# Minibinder variants against an Akkermansia ArsR family transcriptional regulator

Target sequence: MNRSAEIRLAILRDLAHVPDGLLRRDTDIRCRVQLQIVPSPSRAEIEAELKELDALRLITGISNKVTGEMRWRITDAGQAELSNQ

Starting binder: SISEEDRELLRLIERRLEHIVKNGGSEDDIEELFFSVKAQFAGSPEAYKELKKLFEKYKKKINN

Modelled complex:
Amino acid sequence: MNRSAEIRLAILRDLAHVPDGLLRRDTDIRCRVQLQIVPSPSRAEIEAELKELDALRLITGISNKVTGEMRWRITDAGQAELSNQ
Amino acid sequence: SISEEDRELLRLIERRLEHIVKNGGSEDDIEELFFSVKAQFAGSPEAYKELKKLFEKYKKKINN
């Protein structure tokens, strides 16, 4: 499995554990993904994969209007894609 | 009590600590990890106490 795919799967697995109706901060996602992958992905690597997953509509997010910090959740399509892995 | 999310995070951290020790890491590597994750537990004194116990366990492993 290539590194980009490894990071994407780690993001999806992490978000699949978030209860329905809740979002997870990009900082928290980054910490958890960095713990799972060796060598640890950079912030830029993780941001690129978050953007790709968003473009594929496997995750969706909102920004905090004051701080600009993103919060994310998995979509139904993301859950379905994770189940195929 | 400690939330399931904090327990999961503690498990991920322990796996990383095991990796550091297995690959000949230093006490500095362990301290760096501690400072990178400690903020995640700021809202849970019970989980933070467990985090500190976990890090002491692995510091001992390196010093043996």

All structures and effects here are computed, not measured, with each outcome drawn from a comparison of predicted interfaces.

## 1. L9Q+R16N

Binder L9 rests against target R32, while binder R16 lies against target L35 and hydrogen-bonds to S40 and the backbone of Q34 and I37. Predicted affinity falls sharply, and the starting design remains the current lead. The variant has no reliable bound position. Asparagine may be too short to reach arginine's partners, but either replacement could be responsible.

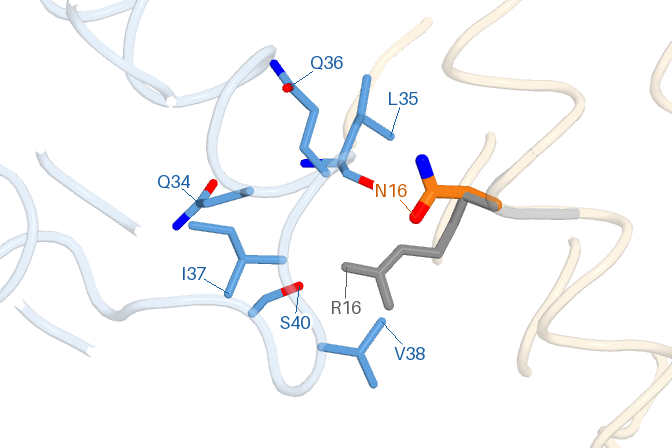
R16N near target Q34, L35, I37 and S40, with the old side chain gray, the new one orange and target residues blue. Only one of the repeated predictions is pictured each time, with dashes for its possible hydrogen bonds; the description keeps to bonds found in a majority of the models.

## 2. E8R

Binder E8, on the first helix, only grazes target H17 and R32. The variant is predicted to bind more tightly and becomes the current lead. R8 lies against target H17 and hydrogen-bonds to it, probably helped by arginine's reach and hydrogen-bond donors.

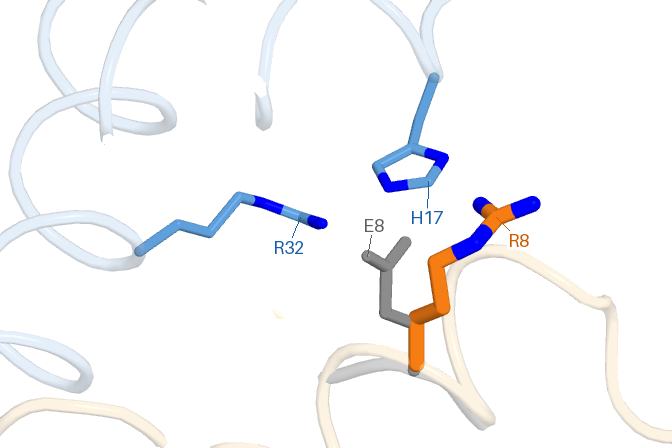
E8R beside target H17 and R32.

## 3. L12V+R16E

Binder L12 nestles among target R32, L35 and Q36, and in the current lead R16 also bonds to the backbone of target L35. The pair brings a large predicted loss and is dropped. No dependable complex emerges. Valine may leave a gap, and glutamate cannot donate hydrogen bonds to backbone carbonyls as arginine does.

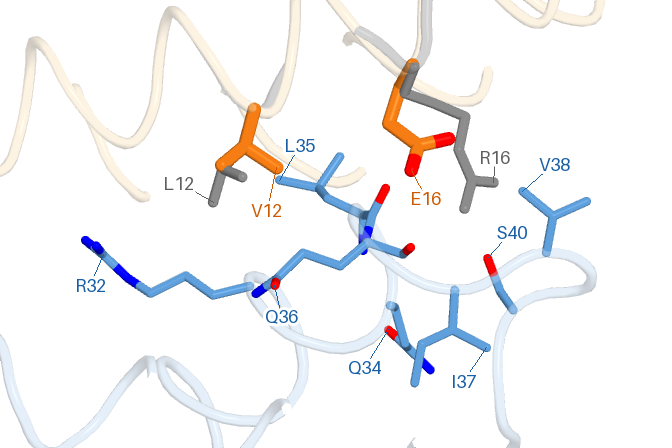
L12V+R16E with target R32, Q34, L35, Q36, I37 and S40.

## 4. E5R+R8L

Binder E5 forms salt bridges with target R24 and R32, and binder R8 bonds to target H17. Predicted affinity is much lower, so the current lead stands. The binder's placement is uncertain. Plausibly, R5 repels the two target arginines, while leucine cannot supply the hydrogen bond to H17.

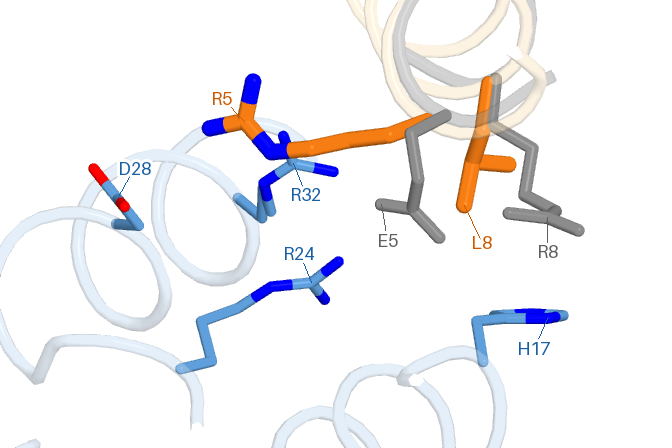
E5R+R8L near target H17, R24, D28 and R32.

## 5. L9D+R16L

Binder L9 contacts target R32, and R16 holds the target backbone where a helix runs into a loop. This variant is predicted to bind far more weakly and is set aside. Its contacts cannot be assigned reliably. Leucine's side chain makes no hydrogen bonds and aspartate offers little nonpolar surface, so both replacements may contribute.

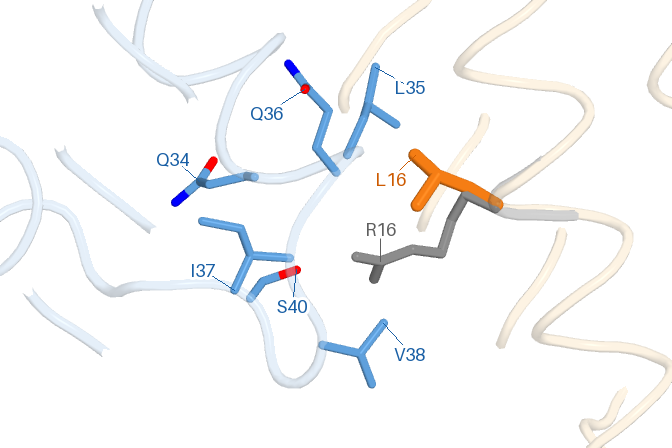
R16L beside target Q34, L35, I37 and S40.

## 6. R8F+Q40H

Binder R8 engages target H17, while Q40, on the binder's second helix, hydrogen-bonds to target D28 and touches C31. Together the replacements are expected to hurt badly, and the current lead is kept. There is no trustworthy bound structure. Phenylalanine cannot reproduce the bond to H17, but its effect is not separable from histidine's here.

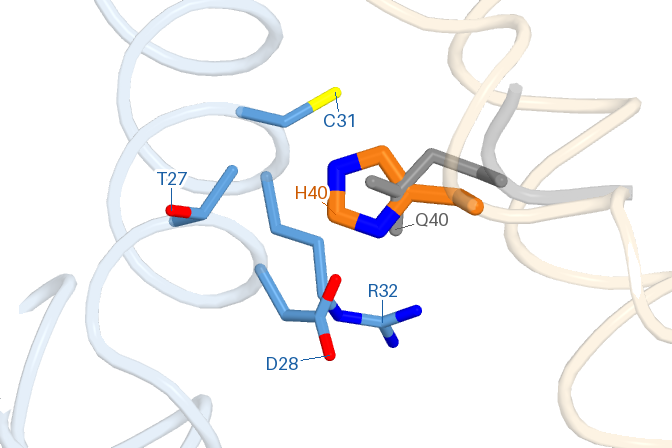
Q40H with target T27, D28, C31 and R32.

## 7. R16K+H19Y

Binder R16 bonds to the target backbone and S40, and binder H19 leans on V38 in the target loop. Predicted affinity drops steeply, and neither replacement is kept.

K16 still reaches target L35 and S40 but loses the backbone bonds. Y19 finds no lasting partner, and binder E5 now sits near the like charge of target D14. Positive charge alone seems unable to reproduce the bonding of arginine's broad guanidinium group, though the lost V38 contact may also matter.

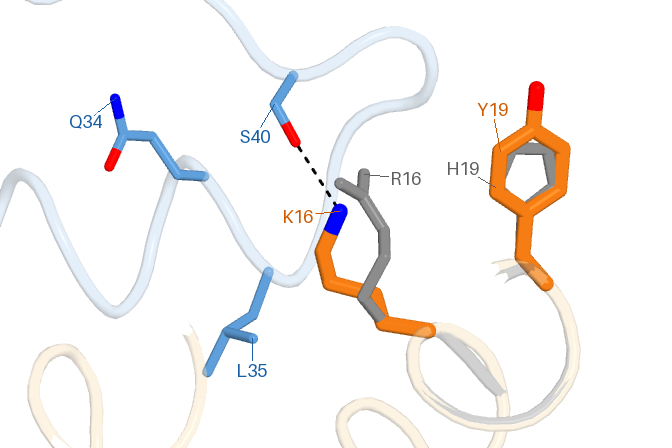
R16K+H19Y with target Q34, L35 and S40.

## 8. R8A

Binder R8 lies against target H17 and hydrogen-bonds to it. With alanine, predicted affinity is lower, so arginine stays. A8 makes no consistent contact, and packing is also lost between binder L12 and target L35 and between binder H19 and target V38. R8 may therefore help seat the whole first helix.

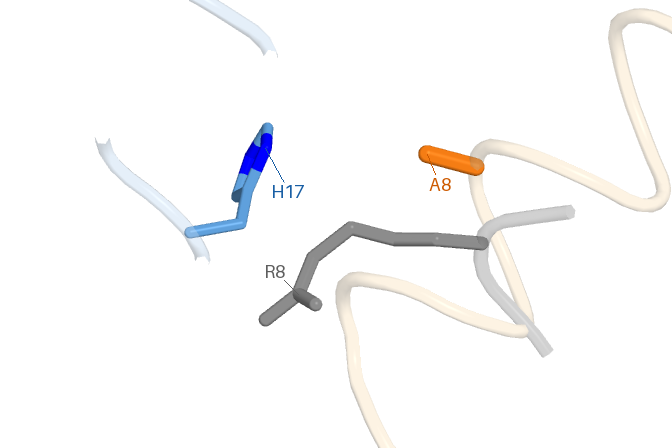
R8A next to target H17.

## 9. L9E

Binder L9 sits against target R32. The predicted loss is large, and the current lead is unchanged. No convincing bound arrangement appears. Although glutamate might seem a natural partner for arginine, this position probably needs nonpolar packing against the R32 side chain more than an opposite charge.

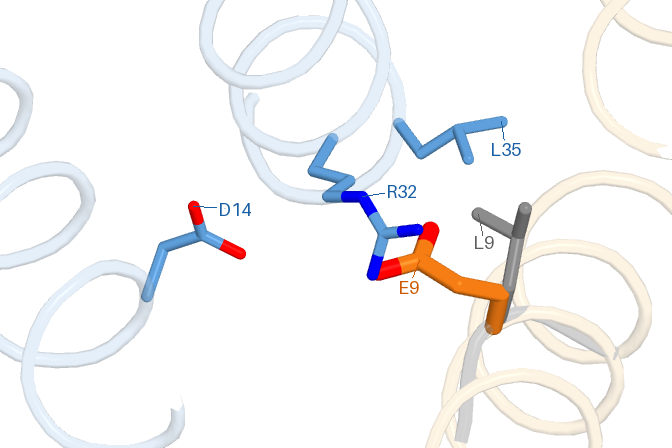
L9E near target D14, R32 and L35.

## 10. R8Y+I13F

Binder R8 contacts target H17, and binder I13 touches target L35. The variant is predicted to bind much more weakly and is discarded. Its docking is unresolved, leaving no contacts to explain the result. Either aromatic ring could fit poorly where a flexible or smaller side chain sat.

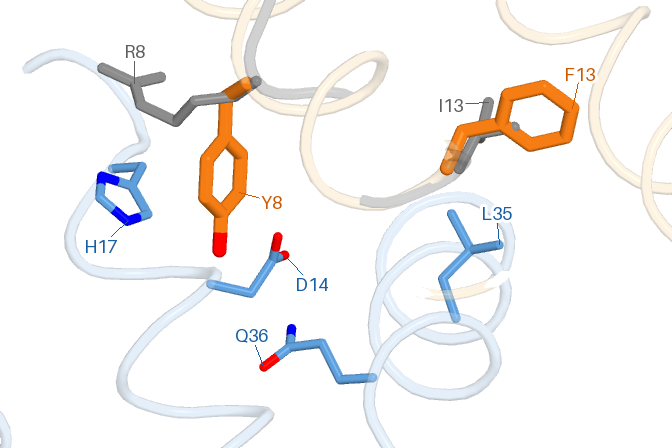
R8Y+I13F with target D14, H17, L35 and Q36.

## 11. Q40V

Binder Q40 hydrogen-bonds to target D28 and rests on C31. Predicted affinity falls a long way, and valine is not adopted. The binder has no well-defined position on the target. A short, nonpolar side chain cannot make the D28 bond, which likely matters here, and valine also favors helices less than glutamine does.

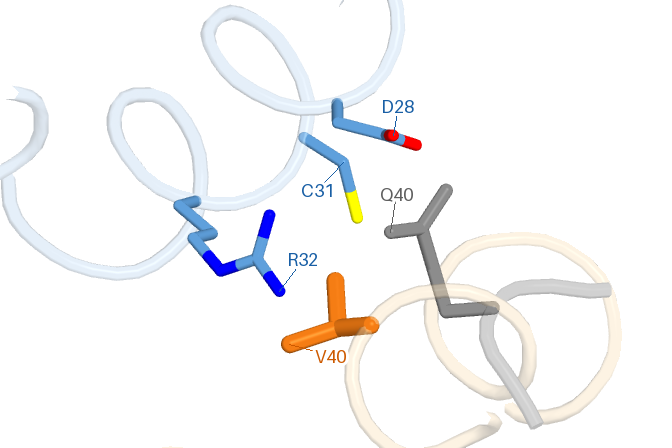
Q40V beside target D28, C31 and R32.

## 12. E5H+L9I

Binder E5 pairs with target R24 and R32, and binder L9 also meets R32. The combination is expected to hurt severely, leaving the current lead in place. No reliable interface is available to inspect. Mostly neutral histidine would give up the salt bridges, and isoleucine's different branching may disturb packing.

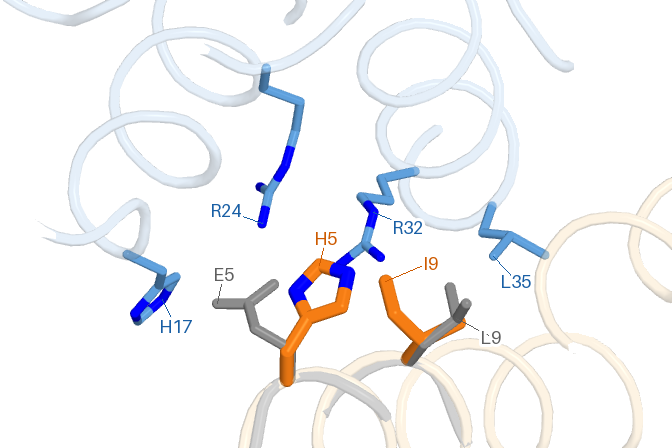
E5H+L9I near target H17, R24, R32 and L35.

## 13. E32N+S36M

On the binder's second helix, E32 has no persistent target contact and S36 just brushes target C31. Predicted affinity rises, and both replacements enter the current lead. M36 settles against target C31 and Q34, while N32 remains without a partner. Methionine's longer, nonpolar side chain plausibly fills space that serine leaves open, although neither replacement is tested alone.

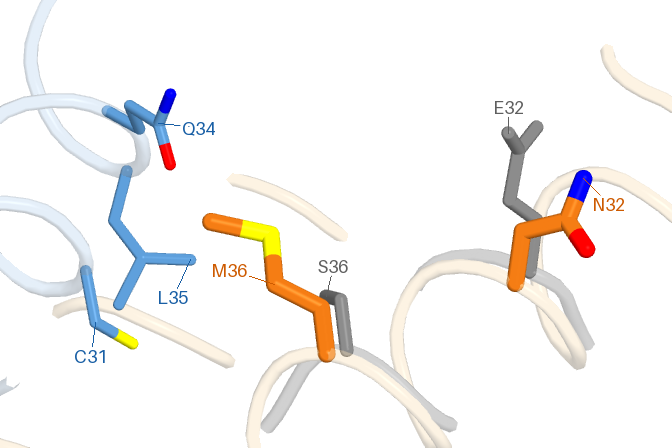
E32N+S36M with target C31, Q34 and L35.

## 14. E5D

Binder E5 makes salt bridges to target R24 and R32. Shortening it gives a predicted gain, and D5 is carried forward. Aspartate keeps the same partners, so the contacts do not explain the difference. Its less flexible side chain may cost less to hold in place.

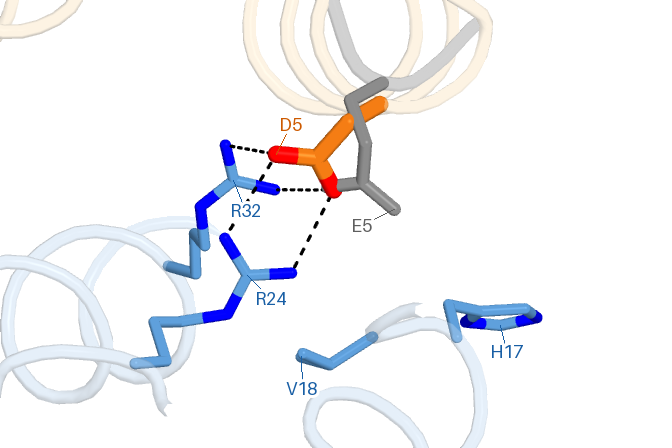
E5D beside target H17, V18, R24 and R32.

## 15. E14D+Q40H

Binder E14 has no regular target partner, while Q40 bonds to target D28 and lies against D28 and C31. Predicted affinity is higher, making this variant the current lead.

Binder D14 also lacks a partner. H40 retains glutamine's contacts and adds target T27, although binder V37 loses touch with target L35. The ring may broaden packing while preserving the hydrogen bond, but E14D could contribute too. The predicted loss with R8F+Q40H may thus reflect R8F or the different surrounding sequence.

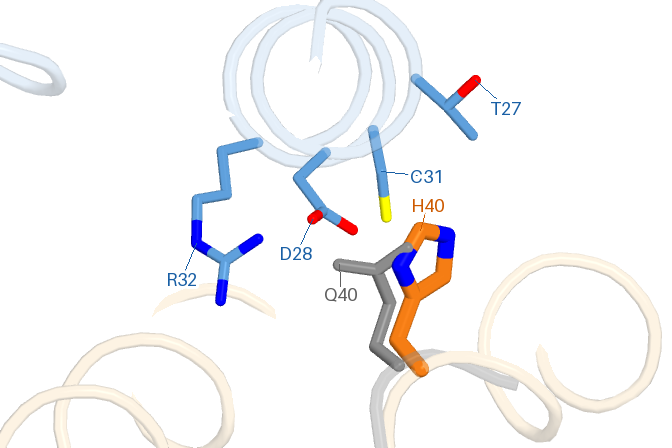
Q40H among target T27, D28, C31 and R32.

## 16. R16V

Binder R16 hydrogen-bonds to target S40 and the backbone of Q34, L35 and I37. Valine brings a large predicted loss and is rejected. The binder can no longer be placed with confidence. This lone replacement shows that position 16 matters in itself, most likely through arginine's reach and hydrogen bonds.

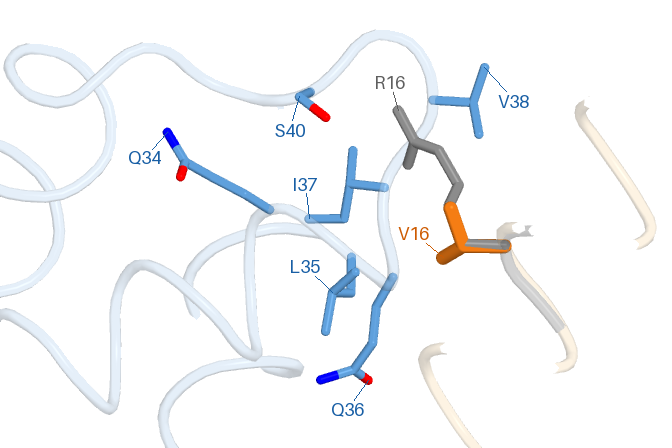
R16V near target Q34, L35, I37 and S40.

## 17. D5N+R16E

Binder D5 pairs with target R24 and R32, and binder R16 bonds to the target backbone around L35. Predicted affinity is far lower, and the current lead is retained. No credible complex results. Asparagine keeps aspartate's size without its charge, and glutamate probably suits the backbone carbonyls poorly; their separate effects are unknown.

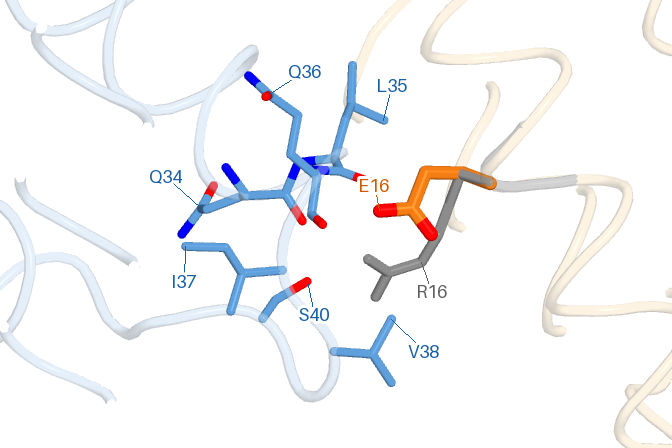
R16E with target Q34, L35, I37 and S40.

## The final design and what the target favors

The best design is variant 15, which carries E5D+E8R+E14D+E32N+S36M+Q40H. Its interface is modelled with confidence, and it is predicted to bind far more tightly than the starting binder.

Final binder: SISEDDRRLLRLIDRRLEHIVKNGGSEDDIENLFFMVKAHFAGSPEAYKELKKLFEKYKKKINN

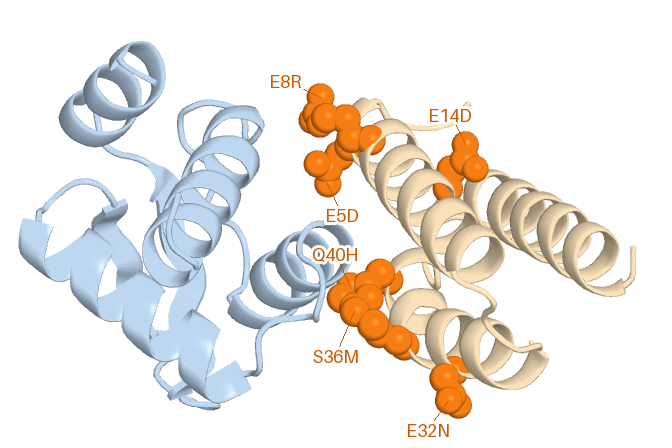
The final complex, with the target pale blue, the binder pale orange and side chains that differ from the start as orange spheres.

On the binder's first helix, the predictions favor arginine at 16, bonding to target S40 and the backbone of Q34, L35 and I37. They favor an acid at 5, aspartate over glutamate, facing target R24 and R32, and arginine at 8 against target H17. Binder L9, L12 and I13 supply nonpolar packing across target R32, L35 and Q36, and binder H19 meets target V38. Of these four, only L9 is tested alone.

On the second helix, the predictions favor a hydrogen-bond donor at 40, glutamine or histidine, for target D28, and methionine at 36 against target C31 and Q34. Support for H40 and M36 comes only from paired replacements.

The predictions argue against replacing binder R16, trimming R8 to alanine, or putting an acid at 9 or valine at 40. Variants that remove the negative charge at 5 or place leucine or an aromatic residue at 8 also fare poorly, though each carries a second replacement that may share the cost.